A phenylalanine on a helix of the target, Immunity protein 53 from Bacillales, lies at the centre of the site covered by this 83-residue minibinder. All structures and effects on binding described here are computed predictions, not laboratory measurements.

Target sequence: MRKYVKLEVPEVNIHPLRITEGWKVNYNNFFEIDPRNLEPDDDCWFMFTESLLQLYHEKSSITLDLGWNLDISPDGNYLVWIIKNMDWENPIHEFTSDNYKKVIEYIEFHLKQITFTW

Starting binder: GLKEEALELIEEIKEEVESKGFDETDTAIAILDVIAEKIDKEEDEEAIEEIIDFLIRLVPIRFNDPELVSFLLEKLKKFLEKN

Modelled complex:
Amino acid sequence: MRKYVKLEVPEVNIHPLRITEGWKVNYNNFFEIDPRNLEPDDDCWFMFTESLLQLYHEKSSITLDLGWNLDISPDGNYLVWIIKNMDWENPIHEFTSDNYKKVIEYIEFHLKQITFTW
Amino acid sequence: GLKEEALELIEEIKEEVESKGFDETDTAIAILDVIAEKIDKEEDEEAIEEIIDFLIRLVPIRFNDPELVSFLLEKLKKFLEKN
């Protein structure tokens, strides 16, 4: 038993996103953690990096990419990019927020819209 | 000492991860950089070993790629077994 250990591994789950038909998951490290509830020294910040979630819709060649724009930093924000044809220089949609629930709503809206458009 | 050996291990791991080209390379480098900073600020060998043990426990949770996980765990566990 460690008396003065300051580092604790977070016990967290991946957020259960409603991923609509046609989307392939390239990777998913989008954990069920609200960053606004974390103190600056919380070890949960290790779960916030620039590569959190990437989904690919083959029929449309659209990628939805989610990250936290300052690795392991409470000063960052979620960044959602929606790009077509691997054109990362010209995203068709971009959304920035530190609000966990707004990010979920934004992602799920676009997943659904793209599934039913293409 | 142990601190210098731990920092050398972290640097070796970063170089190998970059060389192998995992999809999660950038995430691994970001985490390893923070870990190296924590190790560099410690003088107590027990604290340094606890930081490495934390990383060992974090890796299987934080990464999706089983090859990357196995690579990281092998290197980190071997270091702790030596000491």

That phenylalanine, Phe46, is surrounded by the binder's Ile31, Val34, Ile35 and Lys38 from helix 2, and Phe54 and Leu58 from helix 3. Each step mutates the incumbent, the best binder so far, and its mutations carry forward only if the variant outranks it.

The variant with isoleucine in place of Glu18 is predicted to bind about as well as the incumbent, the starting design. Neither side chain makes steady contact with the target from this helix 1 position, and Glu18 stays.

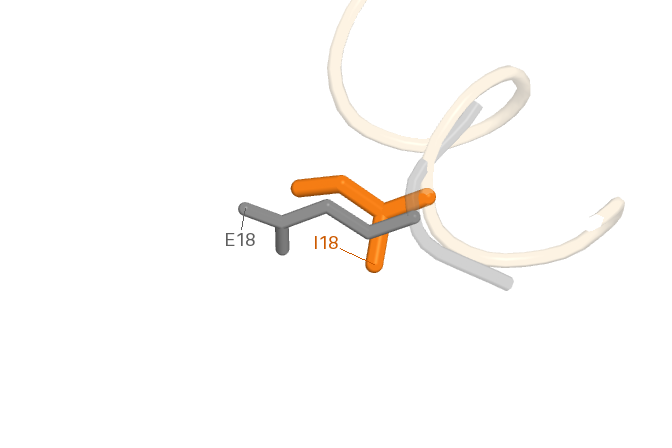
Isoleucine in place of Glu18, with the old side chain gray and the new one orange; target residues, blue in close-ups, are too distant to appear. Dashes in these pictures mark polar contacts in a single prediction; some don't hold up in repeat predictions, and the text doesn't count them.

With tyrosine in place of Leu58, predicted affinity falls. Leucine rests against the target's Phe46; tyrosine does too, adding a hydrogen bond to its backbone and reaching Met47. However, the binder's Ile31, Ile51 and Arg57 lose contacts, suggesting that the larger ring unsettles the surrounding fit.

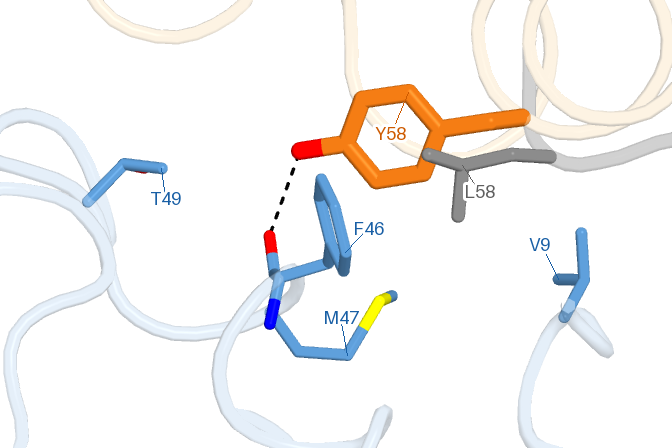
Tyrosine in place of Leu58, with target Val9, Phe46, Met47 and Thr49.

Carrying asparagine in place of Arg62 and aspartate in place of Asn64, the binder forms a weaker modelled interaction than the incumbent. Arg62, on helix 3, hydrogen-bonds to the target's Phe46 backbone and Thr49 and lies against Met47 and Thr49; asparagine keeps only the backbone bond. Loop position 64 still bonds to target Asn29. The contacts implicate position 62, though this step cannot separate the mutations.

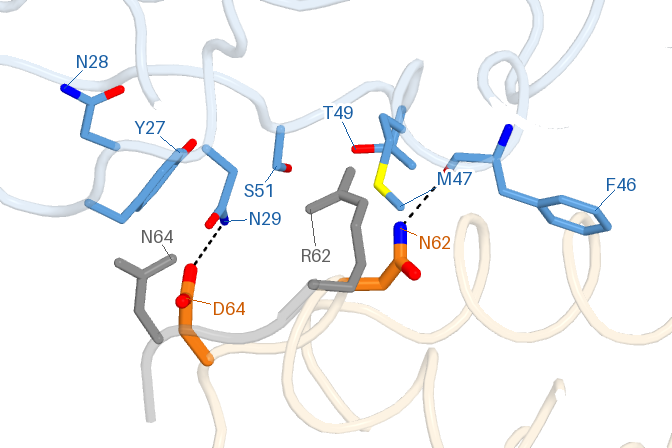
Asparagine in place of Arg62 and aspartate in place of Asn64, with target Asn29, Phe46, Met47 and Thr49.

Together, arginine in place of Ile35 and methionine in place of Leu58 sharply decrease predicted affinity. Both original residues touch the target's Phe46, and the variant cannot be placed reliably. Burying a charge in that nonpolar cluster is a plausible cause, but either mutation could contribute.

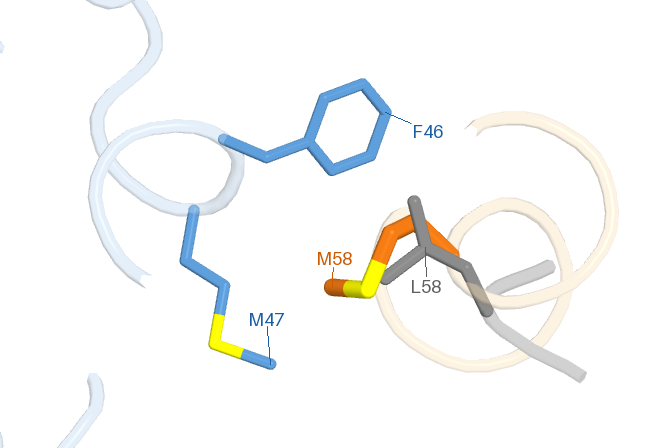
Methionine in place of Leu58, with target Phe46 and Met47.

With tyrosine in place of Arg62, computed binding is far worse. No dependable bound arrangement emerges. A rigid ring probably cannot reproduce arginine's hydrogen bonds to the target's Phe46 backbone and Thr49.

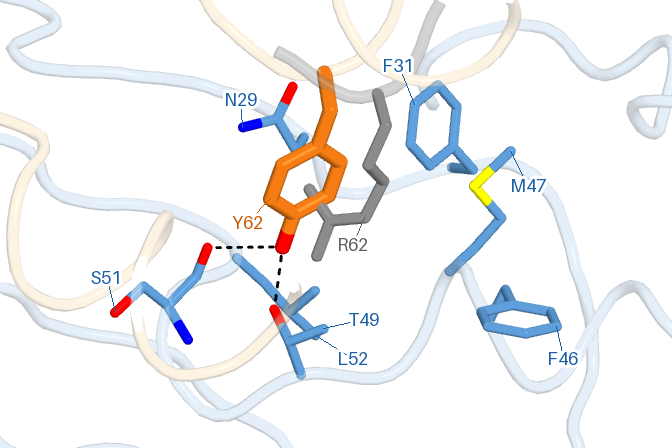
Tyrosine in place of Arg62, with target Phe46, Met47 and Thr49.

Given glutamate in place of Ile61, the binder is expected to associate less readily. This helix 3 isoleucine only grazes the target's Val9, Pro10, Phe31 and Met47, while glutamate brushes Val9 and Asn29. Such mostly nonpolar surroundings may poorly accommodate a charge.

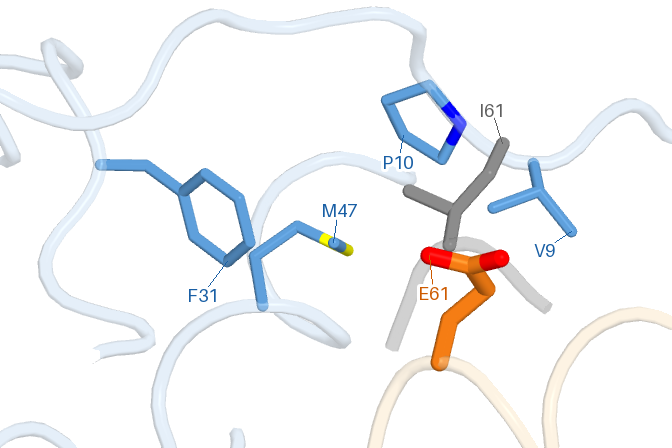
Glutamate in place of Ile61, with target Val9, Pro10, Phe31 and Met47.

The variant with valine in place of Glu24 is about level with the incumbent in predicted binding. This loop position gives up its hydrogen bond to the target's Asn29, which therefore seems to contribute little. Glu24 is retained.

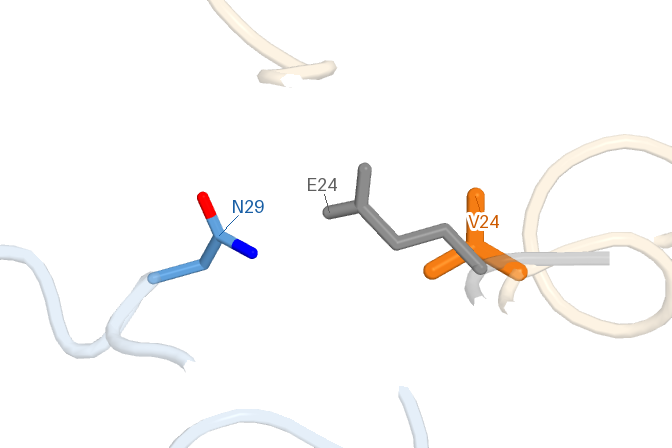
Valine in place of Glu24, with target Asn29.

For arginine in place of Ile35 combined with lysine in place of Arg62, modelled affinity falls steeply. The original residues meet the target's Phe46 through packing and a bond to its backbone, respectively. The variant's placement is too uncertain to read contacts from, and lysine's own effect remains unknown.

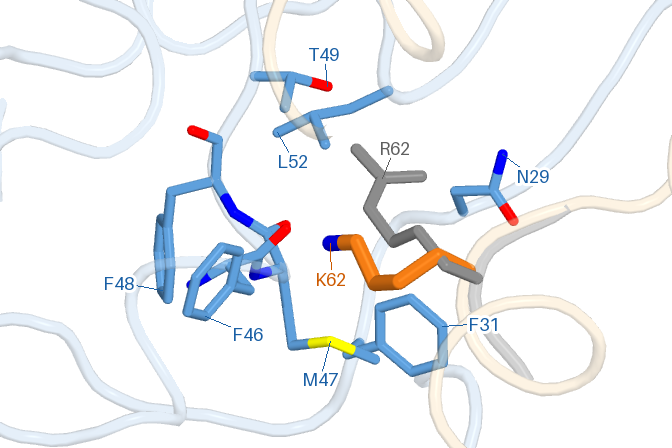
Lysine in place of Arg62, laid onto the earlier design's pose, with target Phe46, Met47 and Thr49.

Carrying valine in place of Phe54, the binder makes a weaker predicted interaction. The phenylalanine spans the target's Leu7, Glu8, Val9 and Phe46, whereas valine reaches only Leu7. It appears too small to bridge the target's loop and helix.

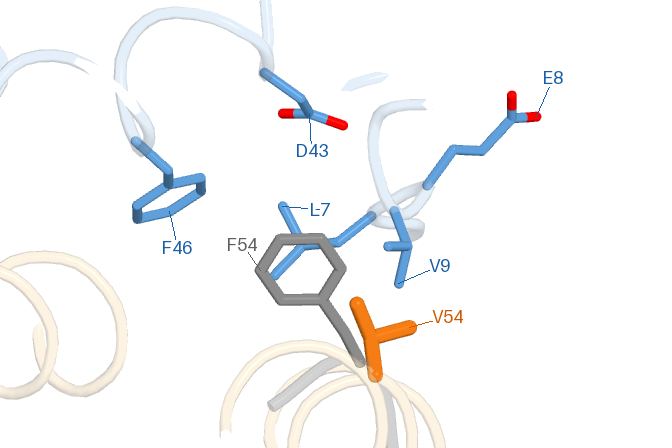
Valine in place of Phe54, with target Leu7, Glu8, Val9 and Phe46.

Tyrosine in place of Phe54 decreases computed affinity. The ring keeps its partners and adds target Asp43, but the binder's Lys38 and Ile51 come away from target Leu7. Making room for the hydroxyl may disturb the nearby packing.

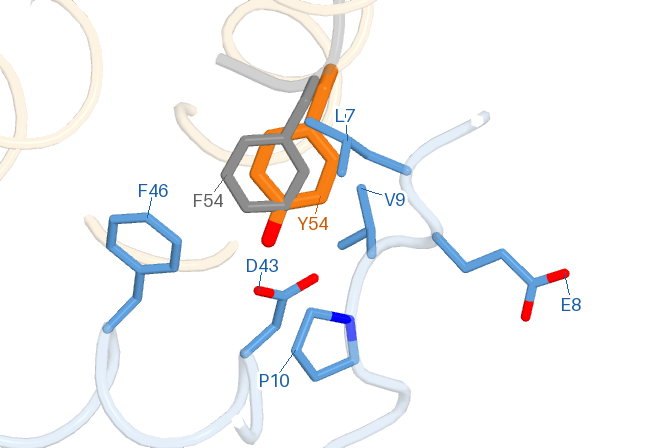
Tyrosine in place of Phe54, with target Leu7, Val9, Asp43 and Phe46.

With glutamine in place of Arg62, predicted binding is worse. Glutamine only skims the target's Phe46, Met47 and Thr49, without arginine's hydrogen bonds. Polarity alone seems insufficient without arginine's reach and broad guanidinium group.

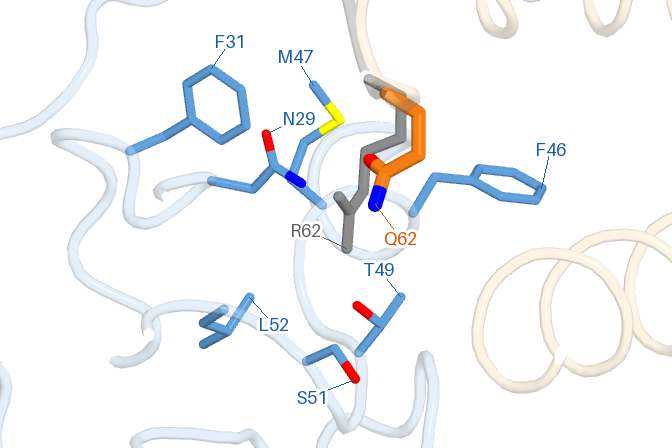
Glutamine in place of Arg62, with target Asn29, Phe46, Met47 and Thr49.

A binder with leucine in place of Ala30 is expected to associate less readily. On helix 2, alanine sits against the target's Asp71, and leucine also reaches Ile72. Yet binder Ile31 loses that same Ile72 and binder Thr27 stops packing against target Thr49, so the added bulk may displace its neighbours.

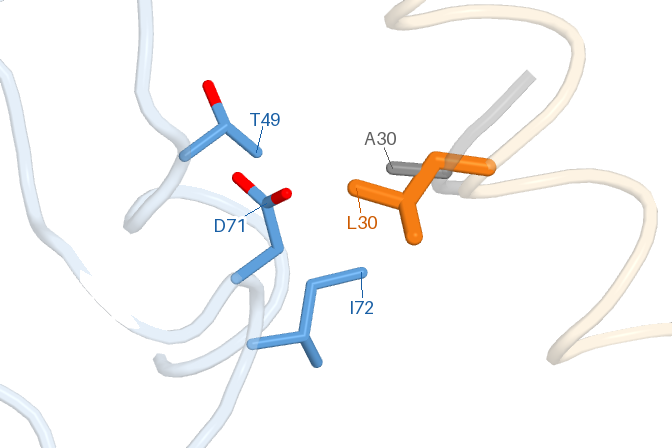
Leucine in place of Ala30, with target Thr49, Asp71 and Ile72.

The variant with isoleucine in place of Glu50 is predicted to be a stronger binder than the incumbent. From helix 3, glutamate hardly reaches the target's Val5, while isoleucine packs against it, a nonpolar pairing that plausibly explains the gain. This variant becomes the incumbent.

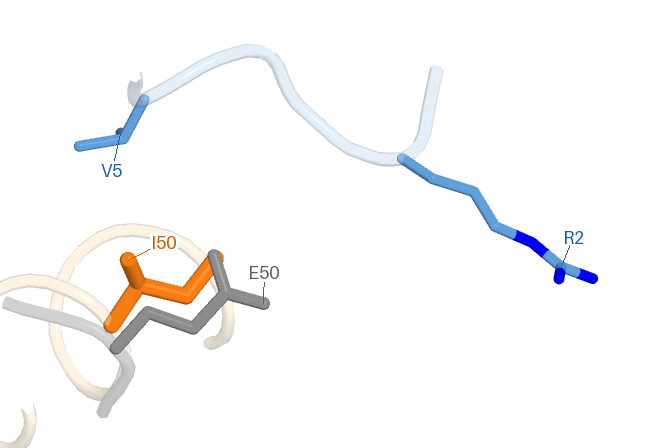
Isoleucine in place of Glu50, with target Arg2 and Val5.

For aspartate in place of Asn64, predicted affinity rises, and the mutation is kept. This loop position trades a hydrogen bond to the target's Asn29 for glancing contact with Tyr27, Asn28 and Asn29, so the contacts do not explain the gain. The result does suggest that losing Arg62 was the problem when the two were mutated together.

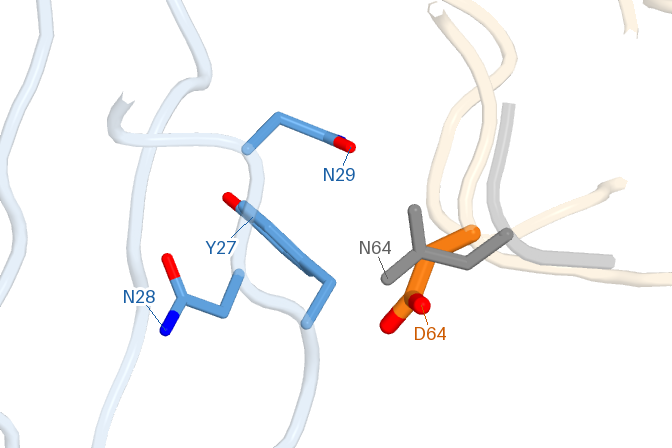
Aspartate in place of Asn64, with target Tyr27, Asn28 and Asn29.

Carrying histidine in place of Ile50 and glutamine in place of Asp64, the binder forms a weaker modelled interaction. Histidine bonds to the target's Leu7 backbone but gives up the packing against Val5. Glutamine bonds to the target's Asn28 backbone and Asn29, where aspartate makes only light contact. The new hydrogen bonds apparently do not repay what is lost, though neither mutation can be blamed alone.

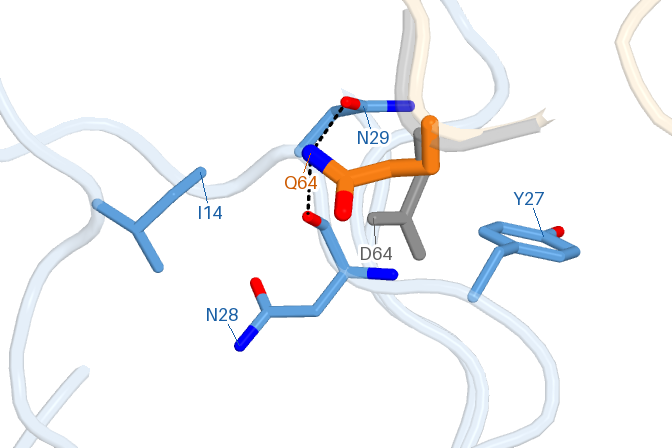
Glutamine in place of Asp64, with target Tyr27, Asn28 and Asn29.

Leucine in place of Ile35 and tyrosine in place of Ile50 together increase predicted affinity, and both enter the incumbent. Leucine preserves contact with the target's Phe46, although binder Lys38 loses it. Tyrosine keeps the packing against target Val5 and adds a hydrogen bond to the Leu7 backbone. Doing both may be the advantage, but the credit belongs to the pair.

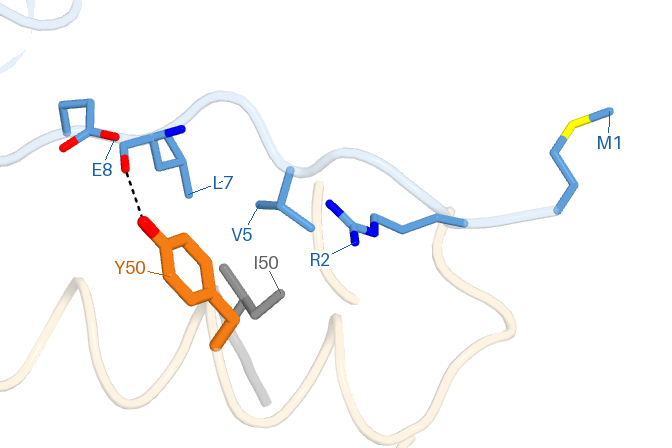
Tyrosine in place of Ile50, with target Val5, Leu7 and Glu8.

With arginine in place of Ala30 and leucine in place of Arg62, computed binding is worse. Arg30 adds a bond to the target's Asp71 backbone and contact with Ile72. Leu62 lies against target Phe46 and Met47, but the hydrogen bonds to Phe46 and Thr49 vanish. Either mutation could be responsible.

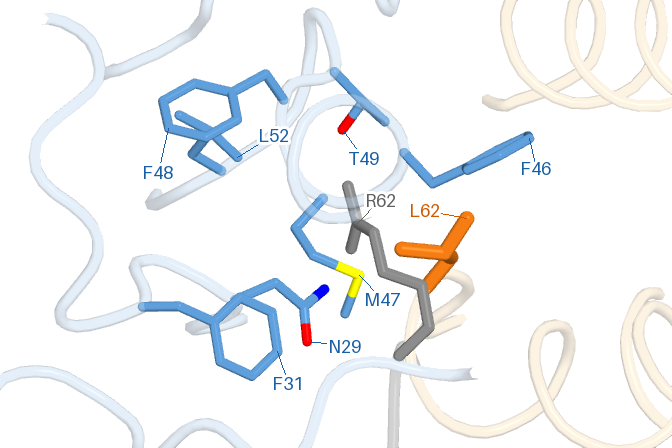
Leucine in place of Arg62, with target Phe46, Met47 and Thr49.

Given methionine in place of Arg62, the binder is expected to associate far less readily. Methionine touches the target's Phe46 and Met47, and its backbone bonds to Asn29. Its side chain cannot donate arginine's hydrogen bonds, and nonpolar contact seems a poor substitute.

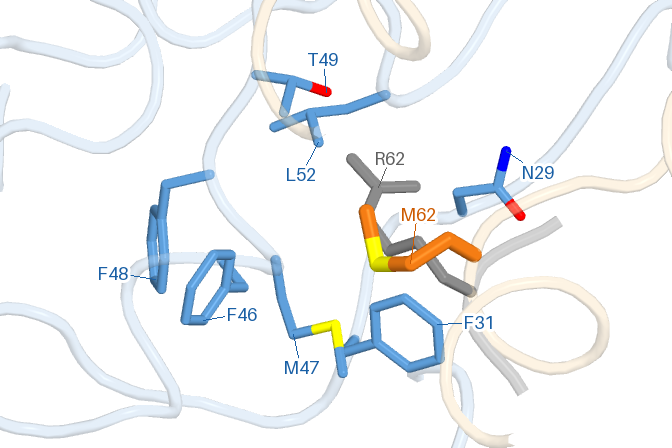
Methionine in place of Arg62, with target Asn29, Phe46, Met47 and Thr49.

The variant with glycine in place of Glu42 is predicted to be a weaker binder than the incumbent. This loop glutamate only brushes the target's Lys3 and Val5, and glycine makes no lasting contact. The contacts explain little; a floppier loop or the lost charge may matter.

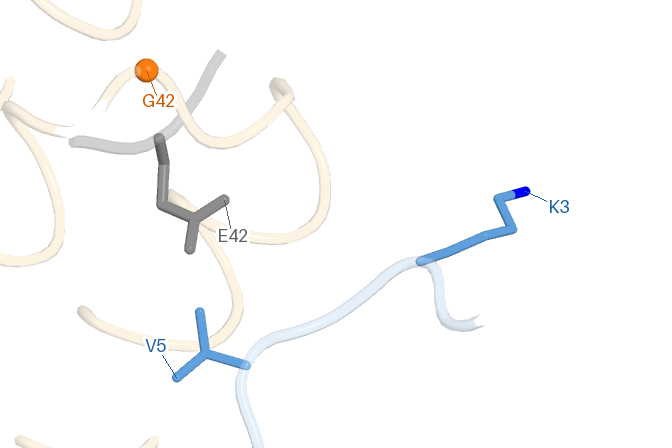
Glycine in place of Glu42, with target Lys3 and Val5.

The best design overall carries leucine in place of Ile35, tyrosine in place of Glu50 and aspartate in place of Asn64. Its predicted binding is far better than the starting design's, and its interface is modelled with confidence.

Final binder: GLKEEALELIEEIKEEVESKGFDETDTAIAILDVLAEKIDKEEDEEAIEYIIDFLIRLVPIRFDDPELVSFLLEKLKKFLEKN

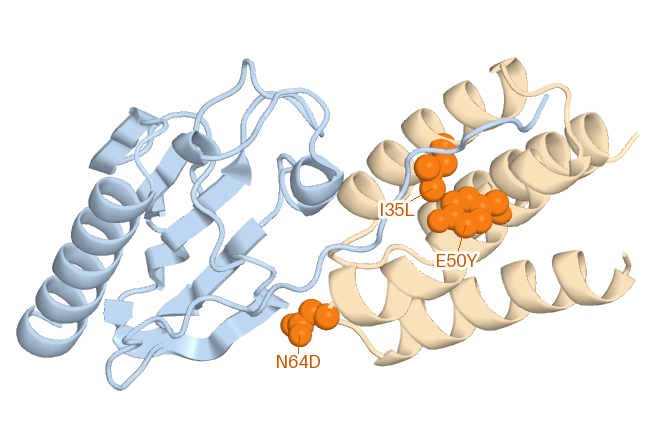
The whole final complex, with the target pale blue, the binder pale orange and the side chains that differ from the start as orange spheres.

The predictions favor a binder that surrounds the target's Phe46 with aliphatic side chains at positions 31, 34, 35 and 58, and uses phenylalanine at 54 to bridge to the target's Leu7 and Val9. They favor arginine at 62, bonded to the target's Phe46 backbone and Thr49; every variant that replaces it ranks lower. Position 50 does well with a side chain that packs against target Val5, such as isoleucine or, alongside Leu35, a tyrosine that also bonds to the target's Leu7 backbone. Aspartate is preferred at 64, where in the final model it bonds to the target's Asn28 backbone.

The same predictions argue for keeping alanine at 30 and against tyrosine at 54 or 58, valine at 54, glutamate at 61, glycine at 42 and probably arginine at 35, which is tried only in pairs. They also discourage adding a contact at the expense of the packing already around it.